# Tuning a nanobody against archaeal elongation factor 1-beta

The target is elongation factor 1-beta from Archaea: MGQVLLTFEIMPNGLEVDLDTMRKGVETKISGFCKIEQVEIKPIAFGLKALMMNIVVEDEEGMMDRVEAEIGSVEGVQSARVFALNKI

The starting binder is a nanobody: QVQLQESGGGLVQAGGSLRLSCAASGNIDSNYVMGWYRQAPGKEREFVAGIFNGSTKYADSVKGRFTISRDNAKNTVYLQMNSLKPEDTAVYYCAAFHILTGQIYWGQGTQVTVSS

The target site combines strand residues, including M11, I44, A45, L48 and Q78, with loops carrying N13 to E16 and F46. The nanobody surrounds target F46 with V33, Y37, F47, A95 and F97. Its CDR2 lies along the N13 loop, while its S30, N31 and N53 hydrogen-bond to target Q78.

All structures and outcomes here are computed, and none has been measured. Numbering runs sequentially along each chain, without an antibody scheme. Each step makes swaps in the best nanobody so far, called the reference.

## Step 1: F52L and S55T

Seemingly, this variant's predicted affinity is about the same as the reference's. In CDR2, the smaller L52 still touches target N13, G14 and L15 but no longer reaches L48 or Q78. T55 trades a hydrogen bond to the backbone of target E16 for one to its side chain. Gains and losses may cancel, and neither swap is kept.

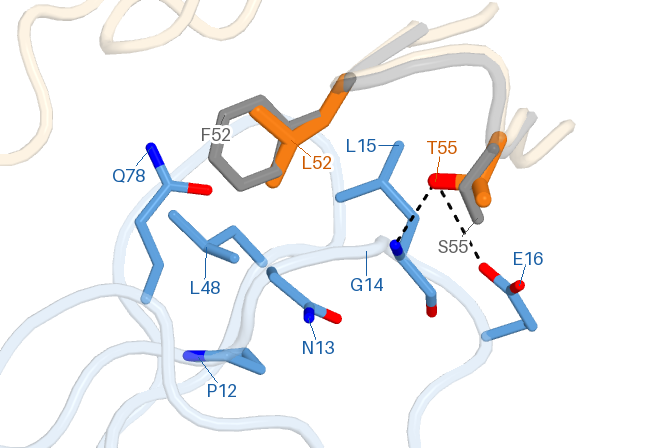
F52L and S55T near target N13 to E16, with old side chains gray, new ones orange and target residues blue. Throughout, dashed lines are the polar contacts of just the one model drawn; the text counts only contacts that most of the models share.

## Step 2: F52L and S55E

This pair is predicted to bind more loosely. L52 gives up the same contacts, while E55 keeps serine's hydrogen bonds to the backbone of target L15 and E16. Only position 55 differs from step 1, so the likely trouble is a negative charge beside the acidic E16.

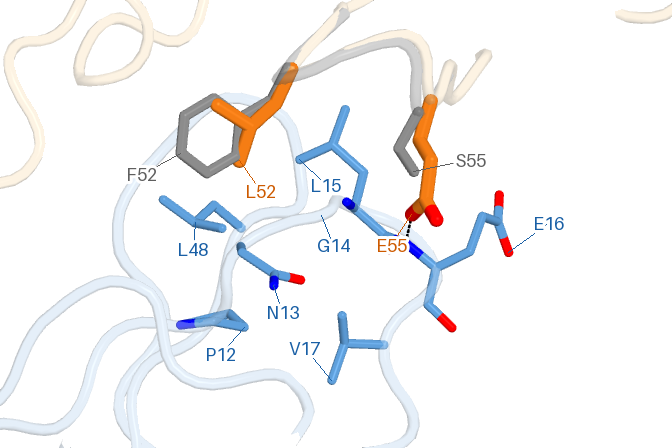
F52L and S55E beside target G14, L15 and E16.

## Step 3: M34L and T101S

When these swaps are introduced, predicted binding improves. Position 34 in CDR1 only grazes target F46 with either side chain, and position 101 in CDR3 has no lasting contact before or after. The contacts don't explain the gain, and neither swap can be credited alone. Both enter the reference.

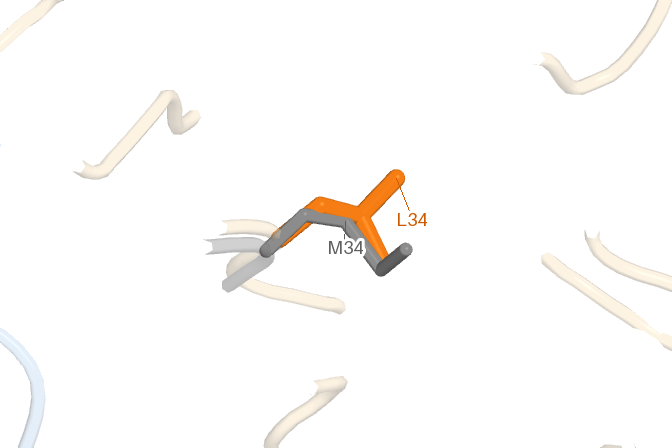
M34L, with no target residue close enough to draw.

## Step 4: F52L and S55E

With this pair in place on the updated reference, predicted binding falls. L52 again lets go of target L48 and Q78, and the binder's N53 loses its hydrogen bond to Q78. E55 still bonds to the target backbone, but charge repulsion from E16 remains a plausible cost.

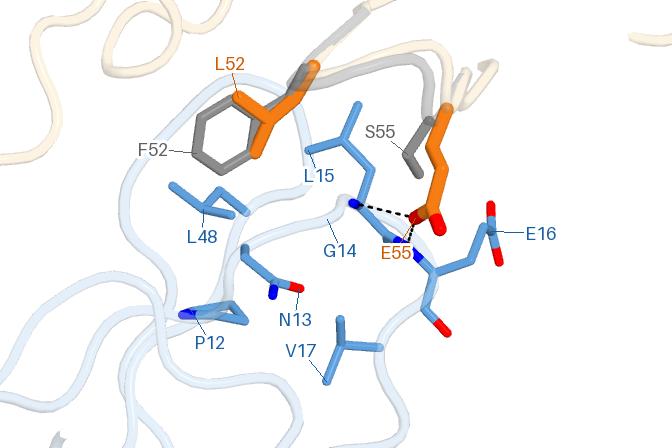
F52L and S55E near target N13 to E16.

## Step 5: I99V

For the binder carrying I99V, modelled association is on par with the reference. Valine, one carbon shorter, keeps this CDR3 position against target M11 but loses Q78. That extra reach appears dispensable, though I99 stays.

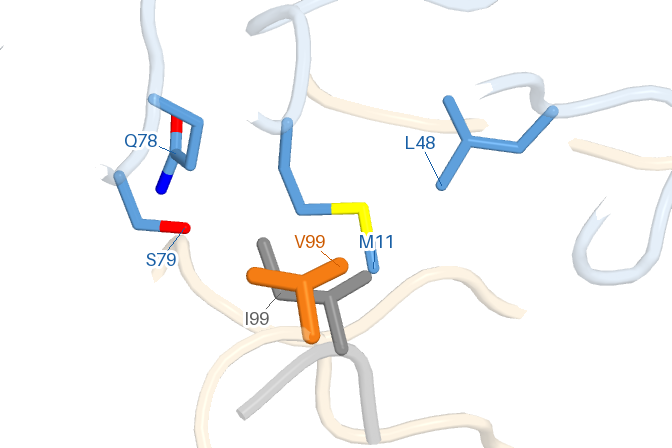
I99V near target M11 and Q78.

## Step 6: F97L and I99F

This variant's predicted affinity is far lower. L97 holds target I44 and F46 but drops A45, while F99 touches M11 and Q78 as isoleucine did. Elsewhere, the binder's S30 and N31 lose their hydrogen bonds to Q78. The bulky ring at 99 may nudge CDR1 away, although the swaps aren't separated here.

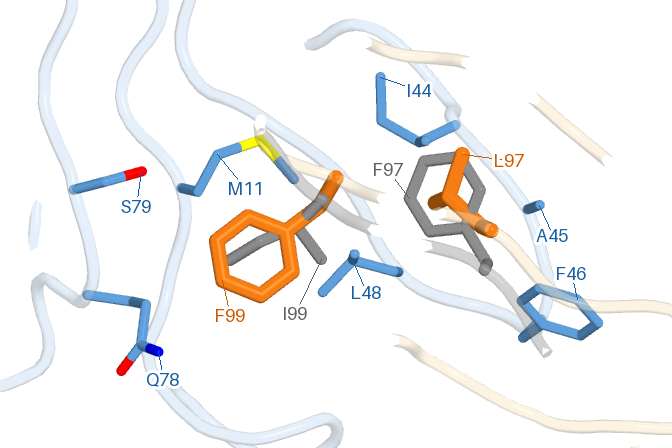
F97L and I99F among target M11, I44, F46 and Q78.

## Step 7: S55D and F97I

The binder with S55D and F97I is predicted to hold the target much more loosely. It has no dependable docking position, so new contacts can't be read. Aspartate could put another negative charge by target E16, and branched isoleucine may fit poorly where F97 met I44, A45 and F46. Either could be responsible.

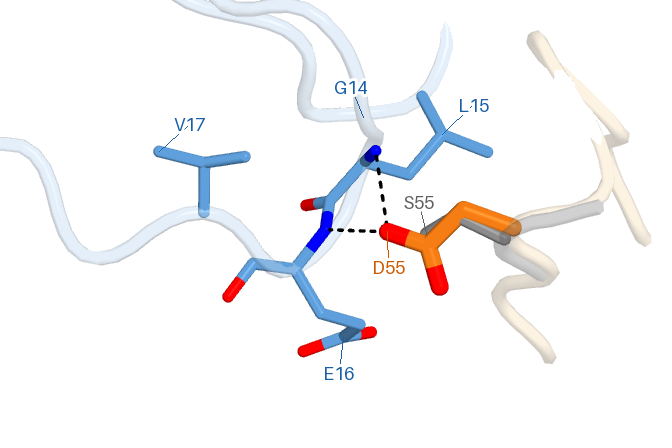
S55D near target G14, L15 and E16.

## Step 8: V33I

When V33I is introduced, predicted binding holds steady. The longer CDR1 side chain keeps target F46 and also reaches L15 and L48. This greasy patch seems to have room for another carbon without rewarding it, so V33 remains.

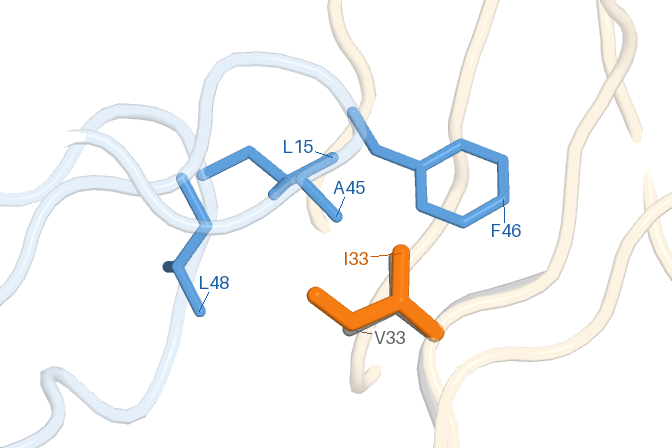
V33I beside target L15, F46 and L48.

## Step 9: S30T and G35D

With these CDR1 swaps in place, predicted binding falls sharply, and the model cannot place the binder reliably. S30 bonded to target Q78 through its backbone, which threonine could also do. G35D is the likelier suspect, since it puts a charge where glycine just brushed the hydrophobic target F46.

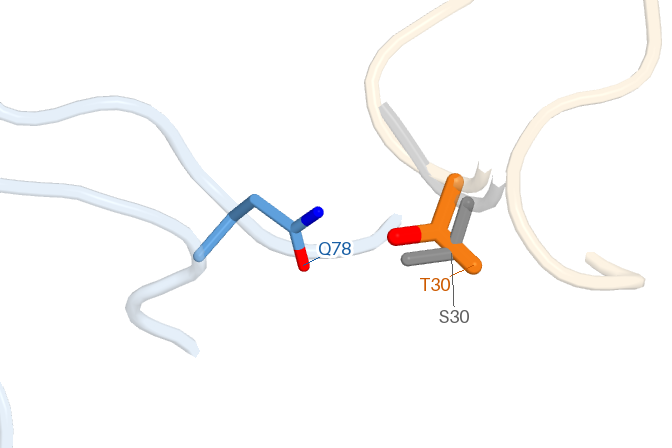
S30T next to target Q78.

## Step 10: N53G

For the binder carrying N53G, modelled association is less favorable than the reference's. The CDR2 asparagine bridged the backbone of target N13 and the side chain of Q78 with hydrogen bonds. Glycine makes neither, and the binder's S30 also loses its bond to Q78. The amide appears to support a wider polar network.

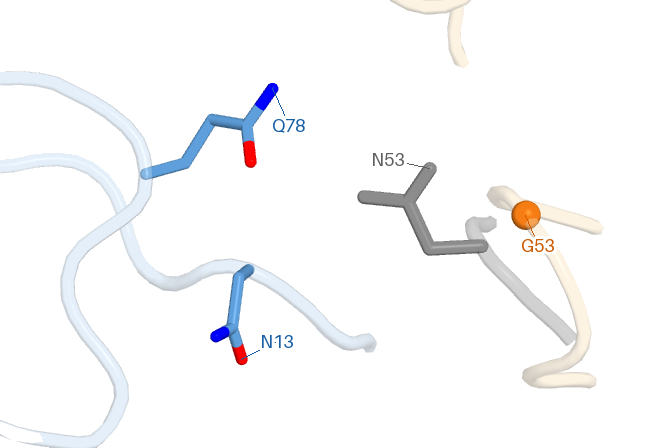
N53G near target N13 and Q78.

## Step 11: G35N

The G35N variant's predicted affinity is lower. N35 touches target F46 and hydrogen-bonds to its backbone, and the binder's W106 gains contact too. But framework Y37 loses its own bond to that backbone, and framework F47 loses touch with F46. Glycine probably leaves the space that ring needs to seat well.

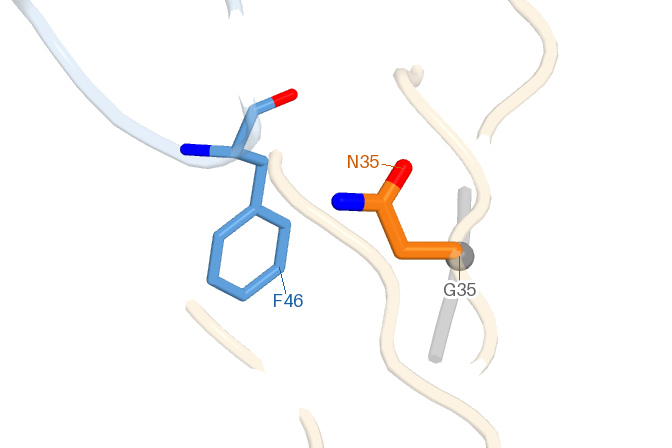
G35N beside target F46.

## Step 12: G35M and F52L

This pair is predicted to bind far more loosely, with no trustworthy bound arrangement. F52L was tolerated alongside S55T, so suspicion falls on methionine crowding target F46. Acidic, polar and hydrophobic side chains at 35 have all accompanied predicted losses, suggesting a shortage of room.

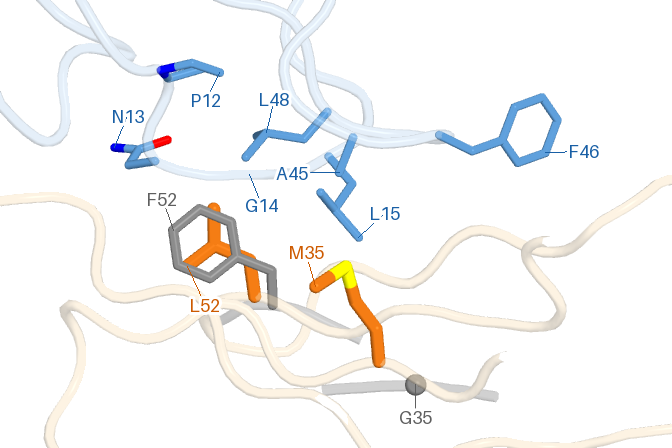
G35M and F52L near target L15, F46 and L48.

## Step 13: I104M

When I104M is introduced, predicted binding improves. Isoleucine at this CDR3 position made no lasting contact, whereas methionine rests against target F46. Its long, flexible side chain seems to add hydrophobic cover from a spot with room to spare. M104 joins the reference.

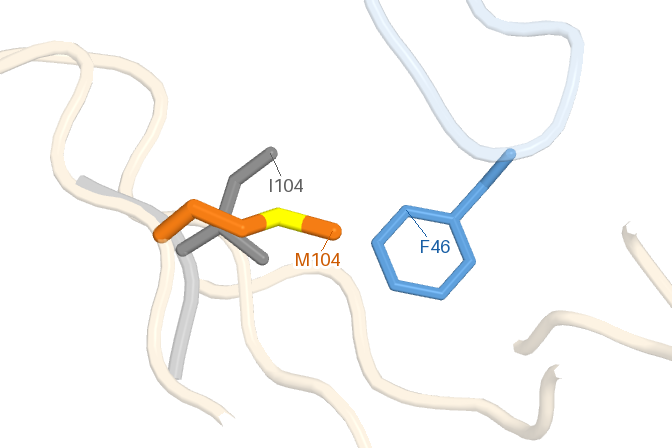
I104M beside target F46.

## Step 14: N53G and L100Y

With both swaps in place, predicted binding drops steeply. G53 again forfeits the hydrogen bonds to target N13 and Q78, and the binder's S30 loses its bond too. In CDR3, L100 only skimmed target S79 and R81, while Y100 leans on S79. Tyrosine offers no rescue and may add harm, though N53G alone was tested on an earlier reference.

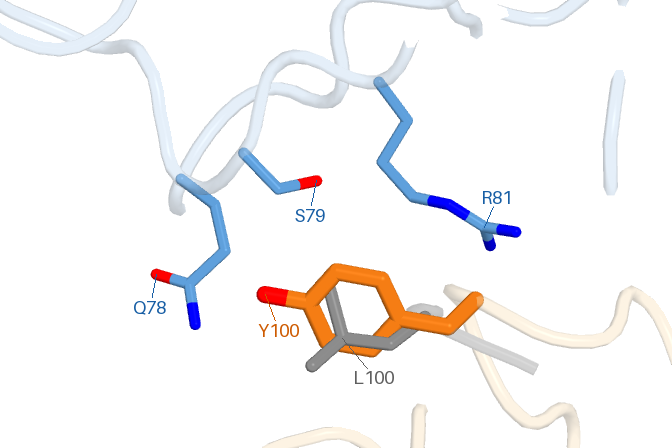
L100Y near target S79 and R81.

## Step 15: H98S

For the binder carrying H98S, modelled association matches the reference. Neither histidine nor serine at this CDR3 position stays in touch with the target, which fits the lack of change. The swap isn't adopted at this step.

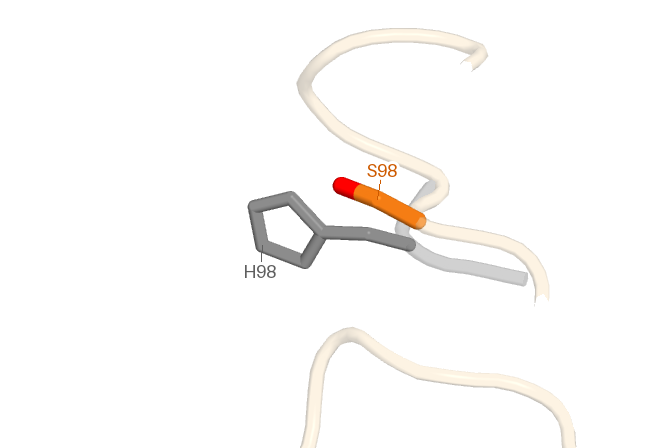
H98S, with no target residue close enough to draw.

## Step 16: H98S and Q103R

This variant's predicted affinity is about the same. Both CDR3 positions lack persistent target contact before and after, so arginine's positive charge apparently finds no partner. The reference stands.

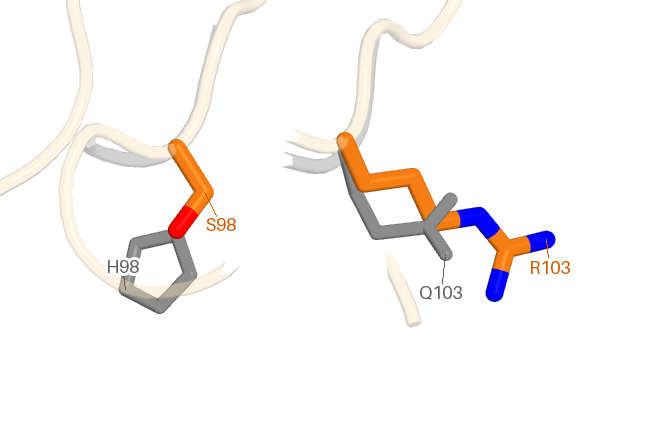
H98S and Q103R, with no target residue close enough to draw.

## Step 17: F97L and H98S

This pair is predicted to bind more tightly. L97 keeps target I44 and F46 while releasing A45, and S98 stays clear of the target. Since H98S alone was neutral on this reference, the gain points to F97L, at least alongside S98.

Losing a contact doesn't explain it, but leucine may fit better around target F46 with the binder's M104 present. The loss in step 6 could then reflect I99F or the different background. Both swaps are carried forward.

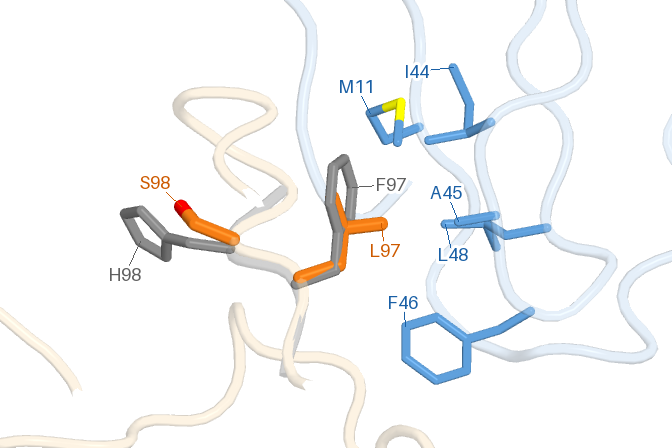
F97L and H98S near target I44, A45 and F46.

## Step 18: I99K

When I99K is introduced, predicted binding declines severely, and no convincing complex forms in the model. I99 lay against target M11 and Q78, and valine was an acceptable substitute. Lysine probably fails because it brings a long, charged side chain to a spot suited to a compact, greasy one.

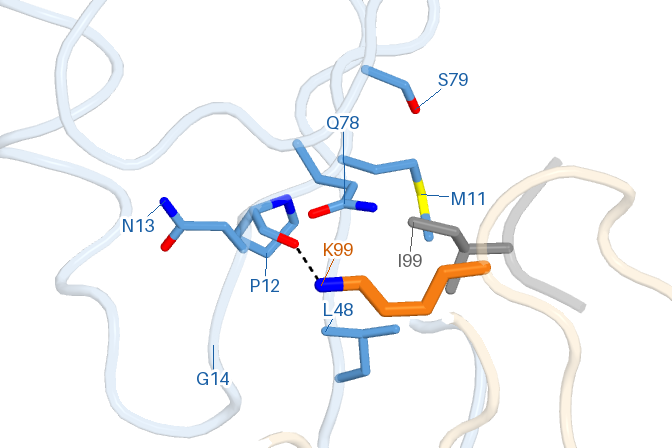
I99K near target M11 and Q78.

## Step 19: V33W and K57H

With these swaps in place, predicted binding plunges and the binder's placement becomes uncertain. V33 touched target F46, and K57 in CDR2 touched target L15. Tryptophan may overfill a space that accepted isoleucine, but a contribution from K57H can't be excluded.

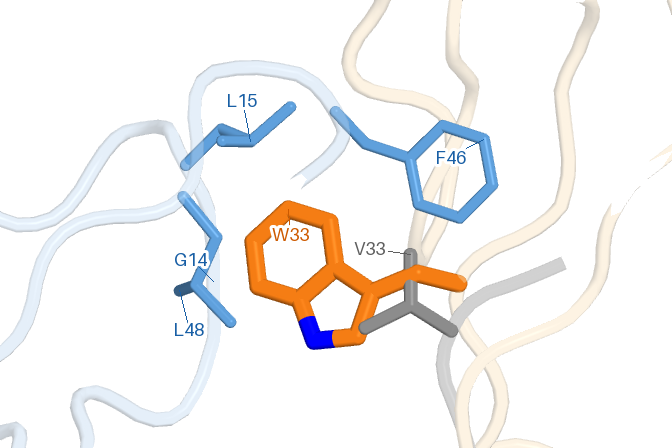
V33W near target L15, F46 and L48.

## The resulting nanobody

The best design comes from step 17 and carries M34L, F97L, H98S, T101S and I104M: QVQLQESGGGLVQAGGSLRLSCAASGNIDSNYVLGWYRQAPGKEREFVAGIFNGSTKYADSVKGRFTISRDNAKNTVYLQMNSLKPEDTAVYYCAALSILSGQMYWGQGTQVTVSS

It is predicted to bind far better than the start, with moderate confidence in the modelled interface. Its M104 now touches target A45 as well as F46.

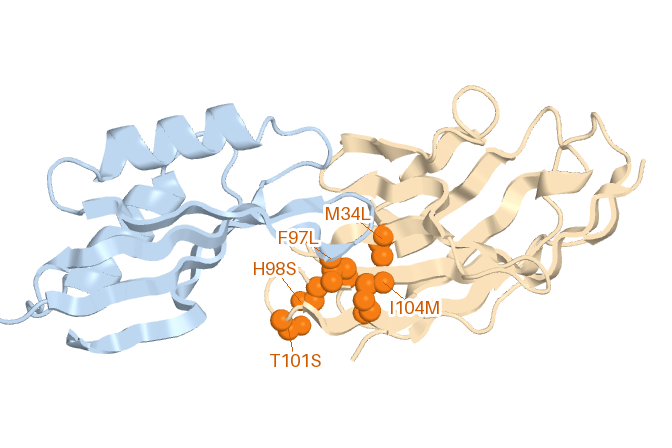
The final complex, with the target pale blue, the binder pale orange and changed side chains as orange spheres.

## What this target wants

The predictions favor a close hydrophobic enclosure around target F46, built from the binder's V33, Y37, F47, A95, L97 and M104, with Y37 also bonding to the target backbone. They favor glycine at 35 to leave room, and valine or isoleucine at both 33 and 99, the latter against target M11.

On the polar side, they favor binder N53 bridging target N13 and Q78, with S30 and N31 also bonding to Q78. Along the target's N13 loop, F52 provides broad contact, and position 55 suits a small, neutral serine or threonine. Binder positions 98 and 103 look tolerant.

The predictions argue against a side chain at 35, glycine at 53 and lysine at 99. Acids at 55 and large aromatic rings at 33 or 99 also look unfavorable, though that evidence comes from paired swaps.